Q: The target is NACHT, LRR and PYD domains-containing protein 14-like, from Oreochromis aureus, possibly just one domain of it.

Target sequence: MRLLDVGYNKNLQDSGVKHLCGFLESPGCGLETLRLKDCGLSKISCDYLAAALKSNPSHLRDVDLWDNNLTYPDVKQLSDLQQSPDYRLETLGWG

Starting nanobody, numbered sequentially: QVQLQESGGGLVQAGGSLRLSCAASGSSISSYSMGWYRQAPGKEREFVATILRGGRTFYADSVKGRFTISRDNAKNTVYLQMNSLKPEDTAVYYCAVVLGFYKGRGAMAAYWGQGTQVTVSS

The two are predicted to dock like this:
């Protein structure tokens, strides 16, 4: 699986993202694109995603967090990973 | 902390070409996504082109097909090749580090260079 789009699931929320991060941390996960538009997320989800990427940096290139009412401070940790040579993250969307 | 310096601007006739350079110092840009922006007198700074750290590129509709962004990580430099220049391309051109994509505003950027003037005469 290279693309996962679970956007517009307002009941997913931070707890749903935490569960998803177990999948992202799997050594066999080949996911490149993750879309979480309008899923009721907060900074807590951004922190879960950053921790998952630090645990398994291998494939995720694009993360879309649009329509979760996030600000740059909320996503800054993910943005920092985007700029680190240890990760493959290329695009990050929010707001 | 990365510092950016643009060069290669100048006066050119409509239909001509210029190549802009953005030299980086203080940090390697190899893991950064980079962008070019421009600002004409009395106008807001506008997006021109982005090259992602992985090499994918994106262009404003107004320059697509005429401008090409590229990078040479070994030289810590980003380029903007501008062909088929029009008077409407007259602006100060800036390079910057792309931080991500904020909804409705395009690429959010930081660590701006000082800019280089491009003037296209008719």
């Amino acid at each position: 699986m290279r693309l996962l789009d679970v956007g517009y699931n307002k009941n997913l929320q931070d707890s749903g993202v935490k569960h998803l991060c177990g999948f992202l941390e799997s050594p066999g996960c080949g996911l490149e694109t993750l879309r979480l538009k309008d899923c009721g997320l907060s900074k807590i989800s951004c922190d879960y995603l950053a921790a998952a990427l630090k645990s398994n940096p291998s494939h995720l290139r694009d993360v879309d967090l649009w329509d979760n009412n996030l600000t740059y401070p909320d996503v800054k940790q993910l943005s920092d990973l985007q700029q680190s040579p240890d990760y493959r993250l290329e695009t990050l969307g929010w707001g | 902390q990365v510092q950016l310096q643009e060069s290669g601007g100048g006066l050119v006739q409509a239909g001509g070409s210029l190549r802009l350079s953005c030299a980086a110092s203080g940090s390697s840009i190899s893991s950064y996504s980079m962008g070019w922006y421009r600002q004409a007198p009395g106008k807001e700074r506008e997006f021109v082109a982005t090259i992602l750290r992985g090499g994918r590129t994106f262009y404003a509709d107004s320059v697509k097909g005429r401008f090409t962004i590229s990078r040479d990580n070994a030289k810590n430099t980003v380029y903007l090749q501008m062909n088929s220049l029009k008077p409407e391309d007259t602006a100060v051109y800036y390079c910057a580090v792309v931080l991500g994509f904020y909804k409705g505003r395009g690429a959010m950027a930081a660590y701006w260079g000082q800019g280089t003037q491009v003037t296209v005469s008719s």

A: All structures and effects here come from comparing computed models of the complex, not from measurement.

Q: After G100R, in the binder's CDR3, does predicted binding go down?

A: Yes, sharply. Gly100 only grazes the target's Gln82, Leu92 and Trp94, and with arginine no reliable binding pose emerges. The long side chain may not fit this arrangement of the loop. The starting design remains the template, the best design so far.

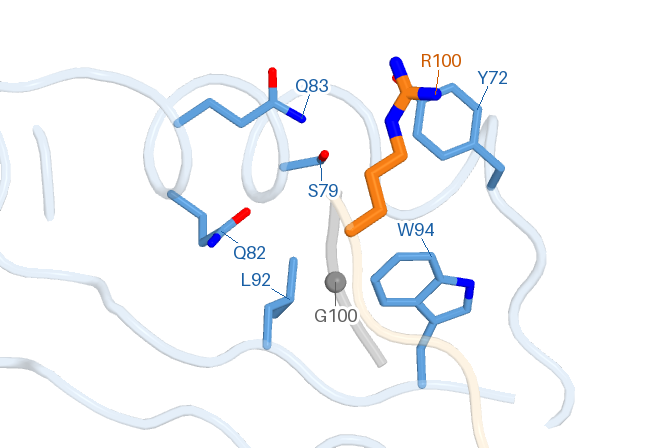
G100R near the target's Gln82, Leu92 and Trp94, with the old residue gray, the new one orange and target residues blue. Here and below, any dashes link polar atoms that lie close in one sampled model; the text counts only contacts that most of the models share.

Q: Is F101W, next along CDR3, expected to enhance or reduce affinity?

A: Neither, so the template stays. Like Phe101, tryptophan rests against the target's Thr91 and makes backbone hydrogen bonds with Trp66, Leu92 and Trp94. Those bonds need no particular ring, which may explain the tie.

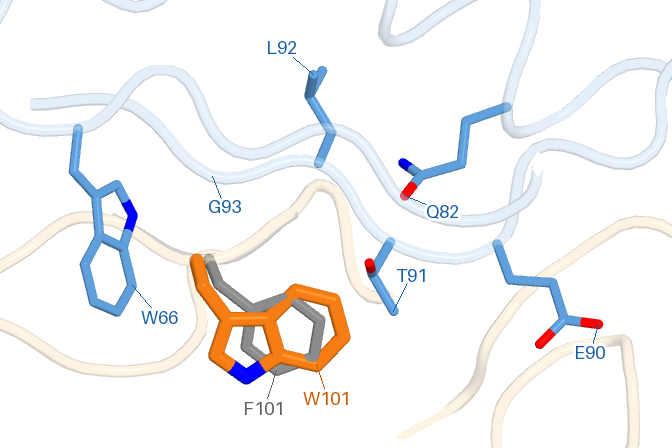
F101W with the target's Trp66, Thr91 and Leu92.

Q: Does S33N, in CDR1, loosen the modelled hold on the target?

A: No, the hold becomes firmer, and this mutant becomes the template. Ser33 hardly reaches the target's Glu90, whereas the longer asparagine hydrogen-bonds to its backbone, a likely source of the gain. An unfavorable approach between the binder's Arg56 and the target's Arg61 also disappears.

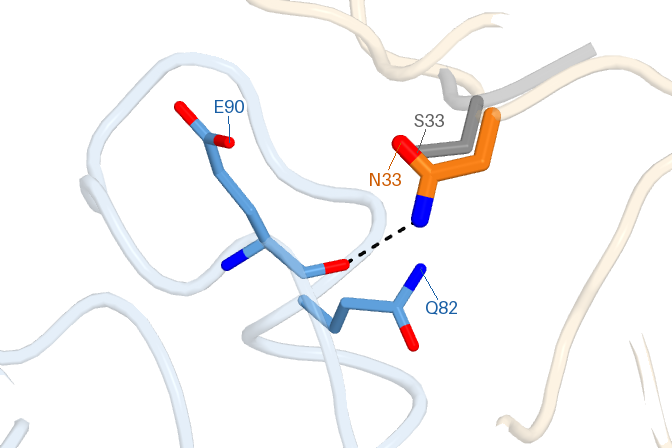
S33N with the target's Gln82 and Glu90.

Q: Does N33T outperform this new template in predicted binding?

A: No, it falls far short and is dropped. Asn33 bonds to the backbone of the target's Glu90, while the threonine mutant has no dependable placement. A shorter, branched side chain probably cannot supply that bond.

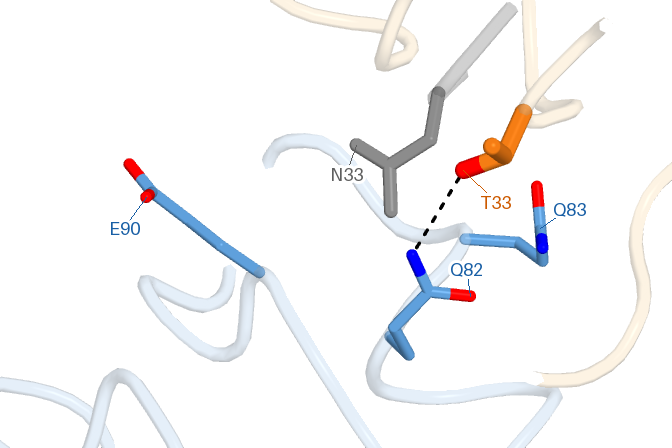
N33T with the target's Gln82, Gln83 and Glu90.

Q: With L52I, in CDR2, does computed binding fall?

A: Yes, steeply, so leucine stays. Leu52 lies against the target's Thr91, and the mutant finds no convincing pose. Isoleucine is equally large and greasy but branches nearer the backbone, so shape seems to matter here.

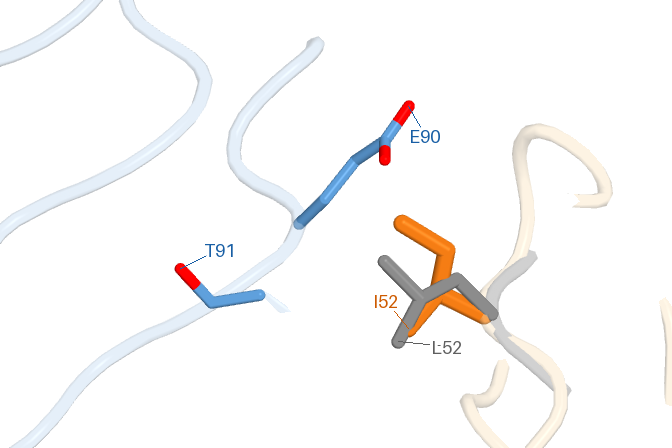
L52I laid onto the template's pose, beside the target's Glu90 and Thr91.

Q: Should G100I raise or lower predicted affinity?

A: It is expected to lower it greatly, and the template stands. Gly100 brushes the target's Leu92 and Trp94. Isoleucine might seem suited to such hydrophobic neighbors, yet no trustworthy complex results, perhaps because it restricts the loop.

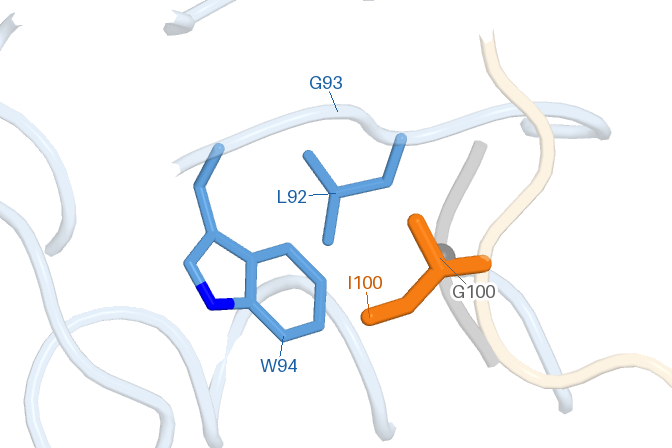
G100I with the target's Leu92, Gly93 and Trp94.

Q: Does L99F, in CDR3, weaken the predicted grip?

A: Yes, the grip is reduced, so Leu99 stays. Leucine sits against the target's Tyr72, while phenylalanine meets Gln83 instead. The binder's Tyr102 gains contacts with the target's Arg35 and Asp62, but the binder's Arg56 again nears the like-charged Arg61. The larger ring may be shifting the interface.

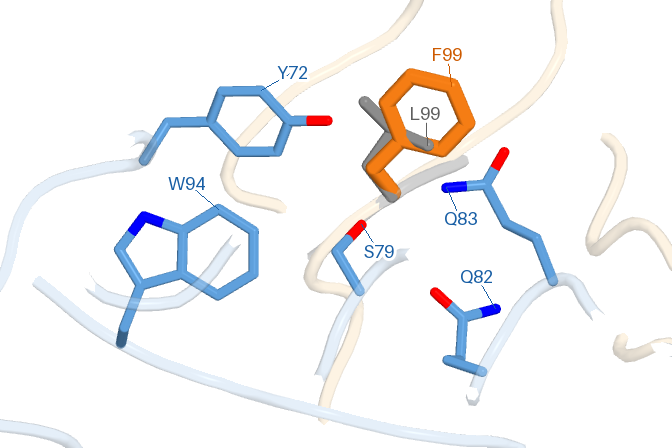
L99F with the target's Tyr72, Gln82 and Gln83.

Q: Is the CDR2 mutant G54N predicted to beat the template?

A: No, it does much worse and is set aside. Gly54 lightly touches the target's Glu90, and asparagine leaves the binder without a credible pose. The loop may need glycine's flexibility or small size.

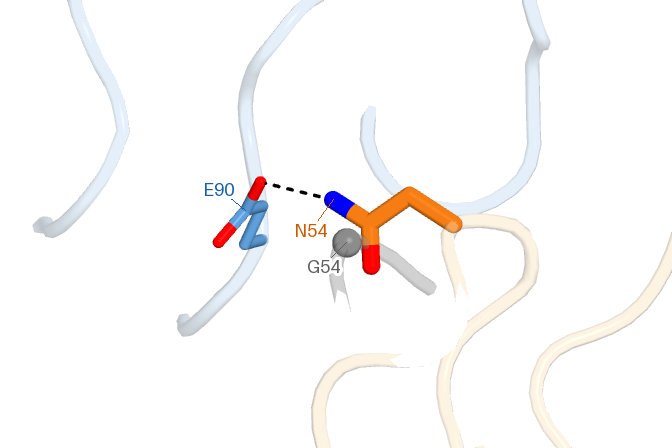
G54N beside the target's Glu90.

Q: After R53K, also in CDR2, does modelled binding drop?

A: No, it rises, and this is the new template. Arg53 hydrogen-bonds to backbone at the target's Gln82, Ser84 and Tyr87 and lies along Glu90. Lysine keeps all that and adds the backbone of Leu89, so its compact charged tip plausibly fits better among these carbonyls where a helix ends. The binder's Ser31 and Ala107 also gain contact with the target's Ser84 and Trp66, respectively.

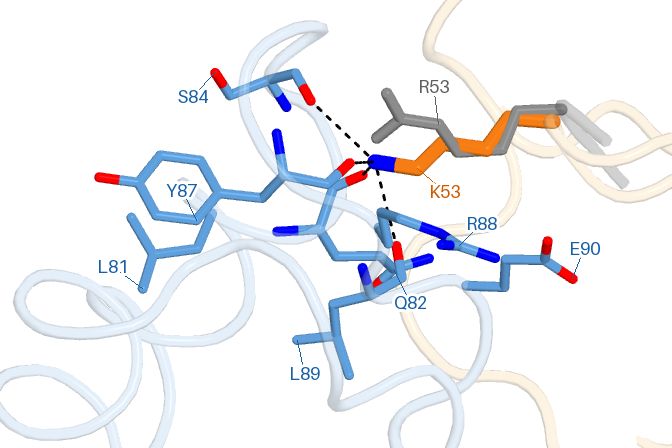
R53K with the target's Gln82, Ser84, Tyr87, Leu89 and Glu90.

Q: With Lys53 in place, is N33T expected to enhance or reduce affinity?

A: To reduce it, so Asn33 stays. Threonine now yields a pose, but bonds to the target's Gln82 instead of the Glu90 backbone. The binder's Lys53, Gly54 and Leu99 gain hydrogen bonds, while Ser31, Leu99 and Ala107 lose packing. Asparagine's reach again seems the better match.

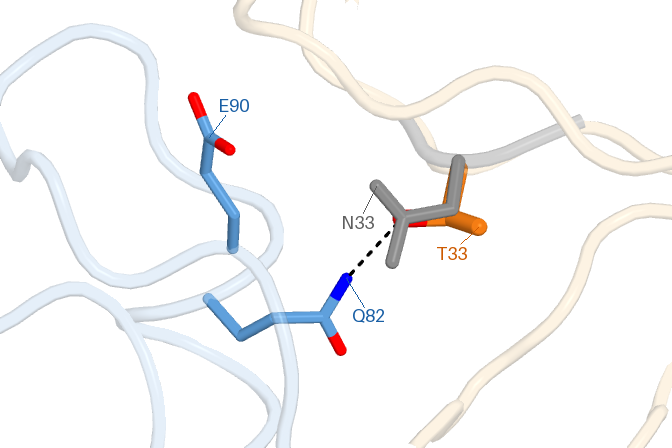
N33T with the target's Gln82 and Glu90.

Q: Does S31D, in CDR1, lessen the computed hold?

A: Yes, greatly, and it is discarded. Ser31 hydrogen-bonds to the backbone of the target's Gln83 and nestles against Ser84 and Pro85. Aspartate keeps only Pro85, presumably because it cannot donate a hydrogen bond to a carbonyl. New CDR3 contacts with the target's Trp94 and Gly95 do not compensate.

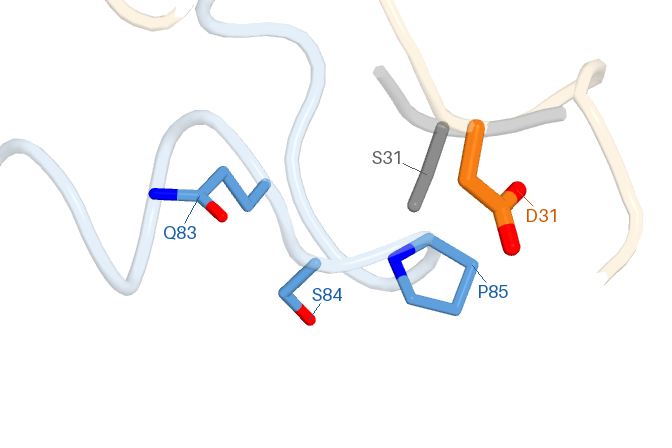
S31D with the target's Gln83, Ser84 and Pro85.

Q: Does F101W outperform the current template in predicted binding?

A: No, they are on par, and phenylalanine stays. Here Phe101 only pairs backbones with the target's Leu92. Tryptophan adds backbone bonds with Trp66 and Trp94 and touches Thr91, and the binder's Tyr102 and Lys103 gain contacts. Its Leu99 and Ala107 lose some, so the changes may cancel.

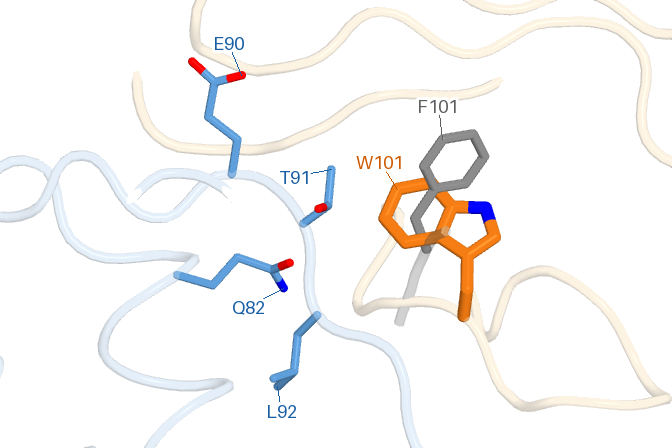
F101W with the target's Glu90, Thr91 and Leu92.

Q: And after F101H, does predicted binding go down?

A: Yes, so the template is unchanged. Histidine keeps phenylalanine's backbone bond with the target's Leu92 and adds bonds with Trp66 and Trp94, much as tryptophan does, though without touching Thr91. The contacts do not readily explain the loss; a smaller, more polar ring may suit the site less.

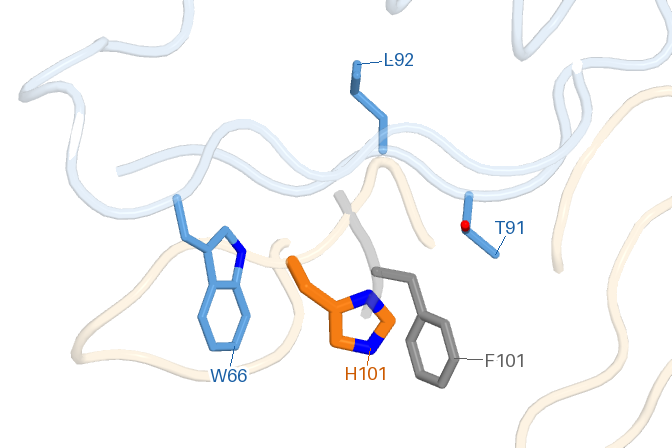
F101H with the target's Trp66, Thr91 and Leu92.

Q: Is G100L expected to strengthen or weaken affinity?

A: To weaken it severely, so it is not kept. Glycine's faint contact with the target's Leu92 and Trp94 gives way to no reliable pose at all. As with isoleucine, hydrophobic bulk alone is apparently not enough.

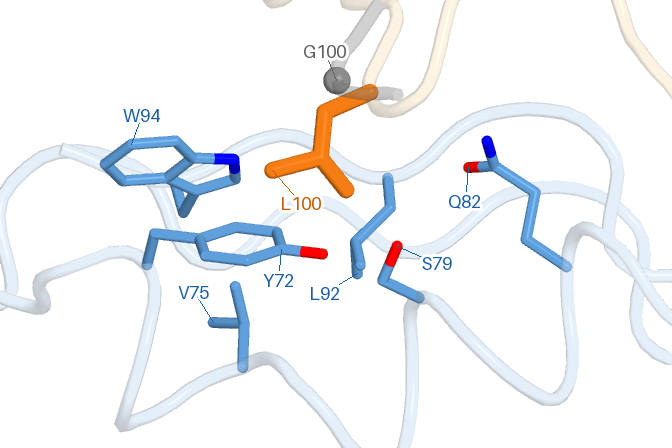
G100L with the target's Tyr72, Gln82, Leu92 and Trp94.

Q: Does S31I reduce the modelled grip?

A: Yes, by a wide margin, and serine stays. Isoleucine touches the target's Gln83 and Pro85 but loses serine's Ser84 contact and its bond to the Gln83 backbone. Aspartate loses that bond too, suggesting that the hydroxyl matters.

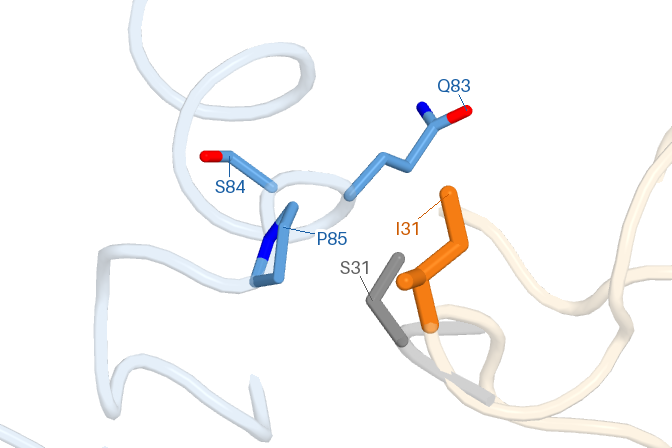
S31I with the target's Gln83, Ser84 and Pro85.

Q: Does G100R beat the present template in predicted binding?

A: Yes, and it becomes the template. Where glycine skims the target's Leu92 and Trp94, arginine lies against Trp66 and Trp94 and hydrogen-bonds to the Trp94 backbone. Its flat, positive tip suits aromatic rings. CDR2 also gains contacts with the target's Glu90 and Arg61, while the binder's Leu99 leaves Tyr72 and Ala107 leaves Trp66.

The same edit fares very badly in the starting design. The intervening edits, S33N/R53K, may settle the binder so that arginine fits, though no mutant separates their roles in this.

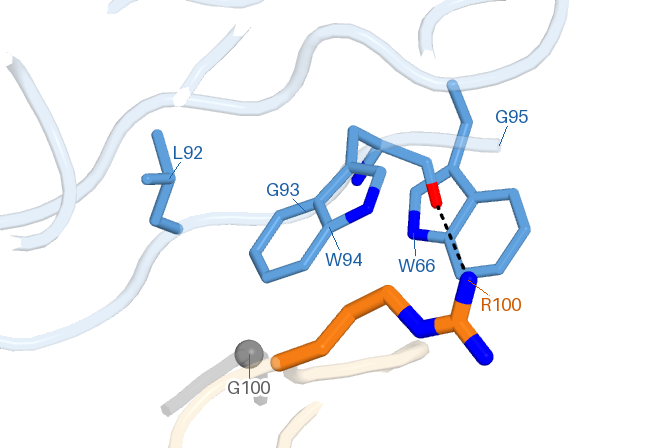
G100R with the target's Trp66, Leu92 and Trp94.

Q: With Y102P, in CDR3, does computed binding decline?

A: Yes, so Tyr102 stays. Its ring rests on the target's Trp66, which proline scarcely reaches. The binder's Lys103 gains contact with Trp66 and a salt bridge to the target's Asp67, but that apparently cannot offset losing the ring and stiffening the loop.

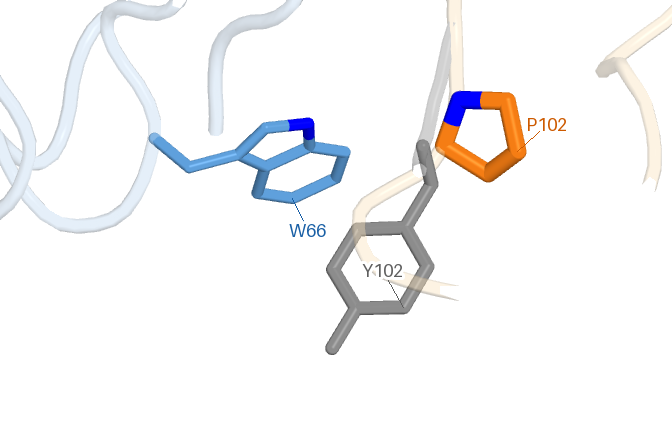
Y102P beside the target's Trp66.

Q: Is R100Y expected to enhance or reduce affinity?

A: To reduce it drastically, so arginine stays. Arg100 contacts the target's Trp66 and Trp94 and bonds to the latter's backbone, whereas tyrosine gives no dependable complex. A rigid ring probably cannot match arginine's flexible reach and charge.

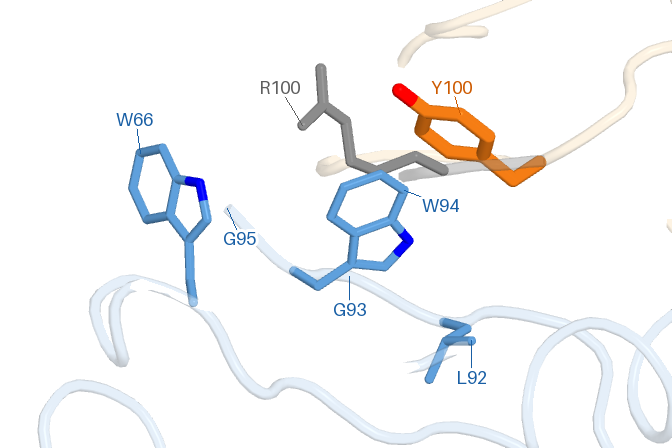
R100Y with the target's Trp66, Leu92 and Trp94.

Q: Does R56K, in CDR2, loosen the predicted hold?

A: Yes, greatly, and the template stands. Arg56 forms salt bridges with the target's Asp62 and Glu90, despite lying against the like-charged Arg61. Lysine keeps the charge but yields no convincing pose, so arginine's broad tip may be needed to span the acids.

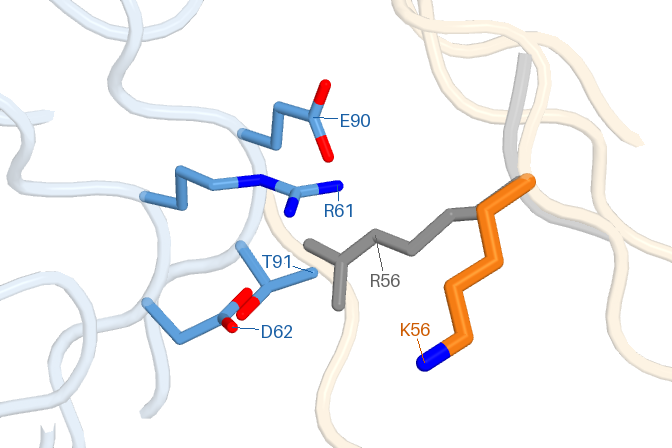
R56K laid onto the template's pose, with the target's Arg61, Asp62 and Glu90.

Q: Which design is best overall?

A: The one carrying S33N/R53K/G100R. It is predicted to bind far better than the starting design, with moderate confidence in the modelled interface.

Final sequence: QVQLQESGGGLVQAGGSLRLSCAASGSSISSYNMGWYRQAPGKEREFVATILKGGRTFYADSVKGRFTISRDNAKNTVYLQMNSLKPEDTAVYYCAVVLRFYKGRGAMAAYWGQGTQVTVSS

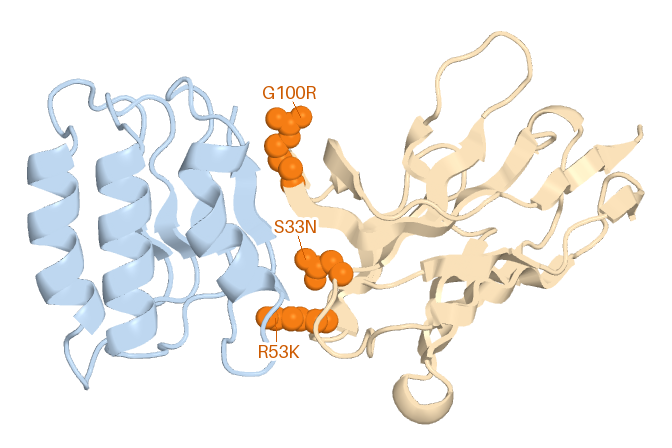
The whole final complex, with the target pale blue, the binder pale orange and the side chains changed by S33N/R53K/G100R as orange spheres.

Q: What does this target want from a binder?

A: The predictions favor hydrogen-bond donors aimed at the target's exposed backbone from Gln82 to Glu90: on the binder, a small hydroxyl at Ser31, an amide at Asn33 and a charged amine at Lys53. Nearby, they favor Leu52 against the target's Thr91, glycine at binder position 54, and Arg56 bridging the target's Asp62 and Glu90.

In CDR3, they favor Leu99, phenylalanine or tryptophan at 101 with its backbone paired to the target's Leu92, and Tyr102 against the target's Trp66. Arg100 suits the target's Trp66 and Trp94, but is favored only in the design already carrying Asn33 and Lys53.

They disfavor aspartate or isoleucine at binder position 31, threonine at 33, asparagine at 54, phenylalanine at 99, leucine, isoleucine or tyrosine at 100, histidine at 101 and proline at 102. Similar side chains are not safe substitutes either: L52I and R56K are both predicted to be very costly, even though R53K helps.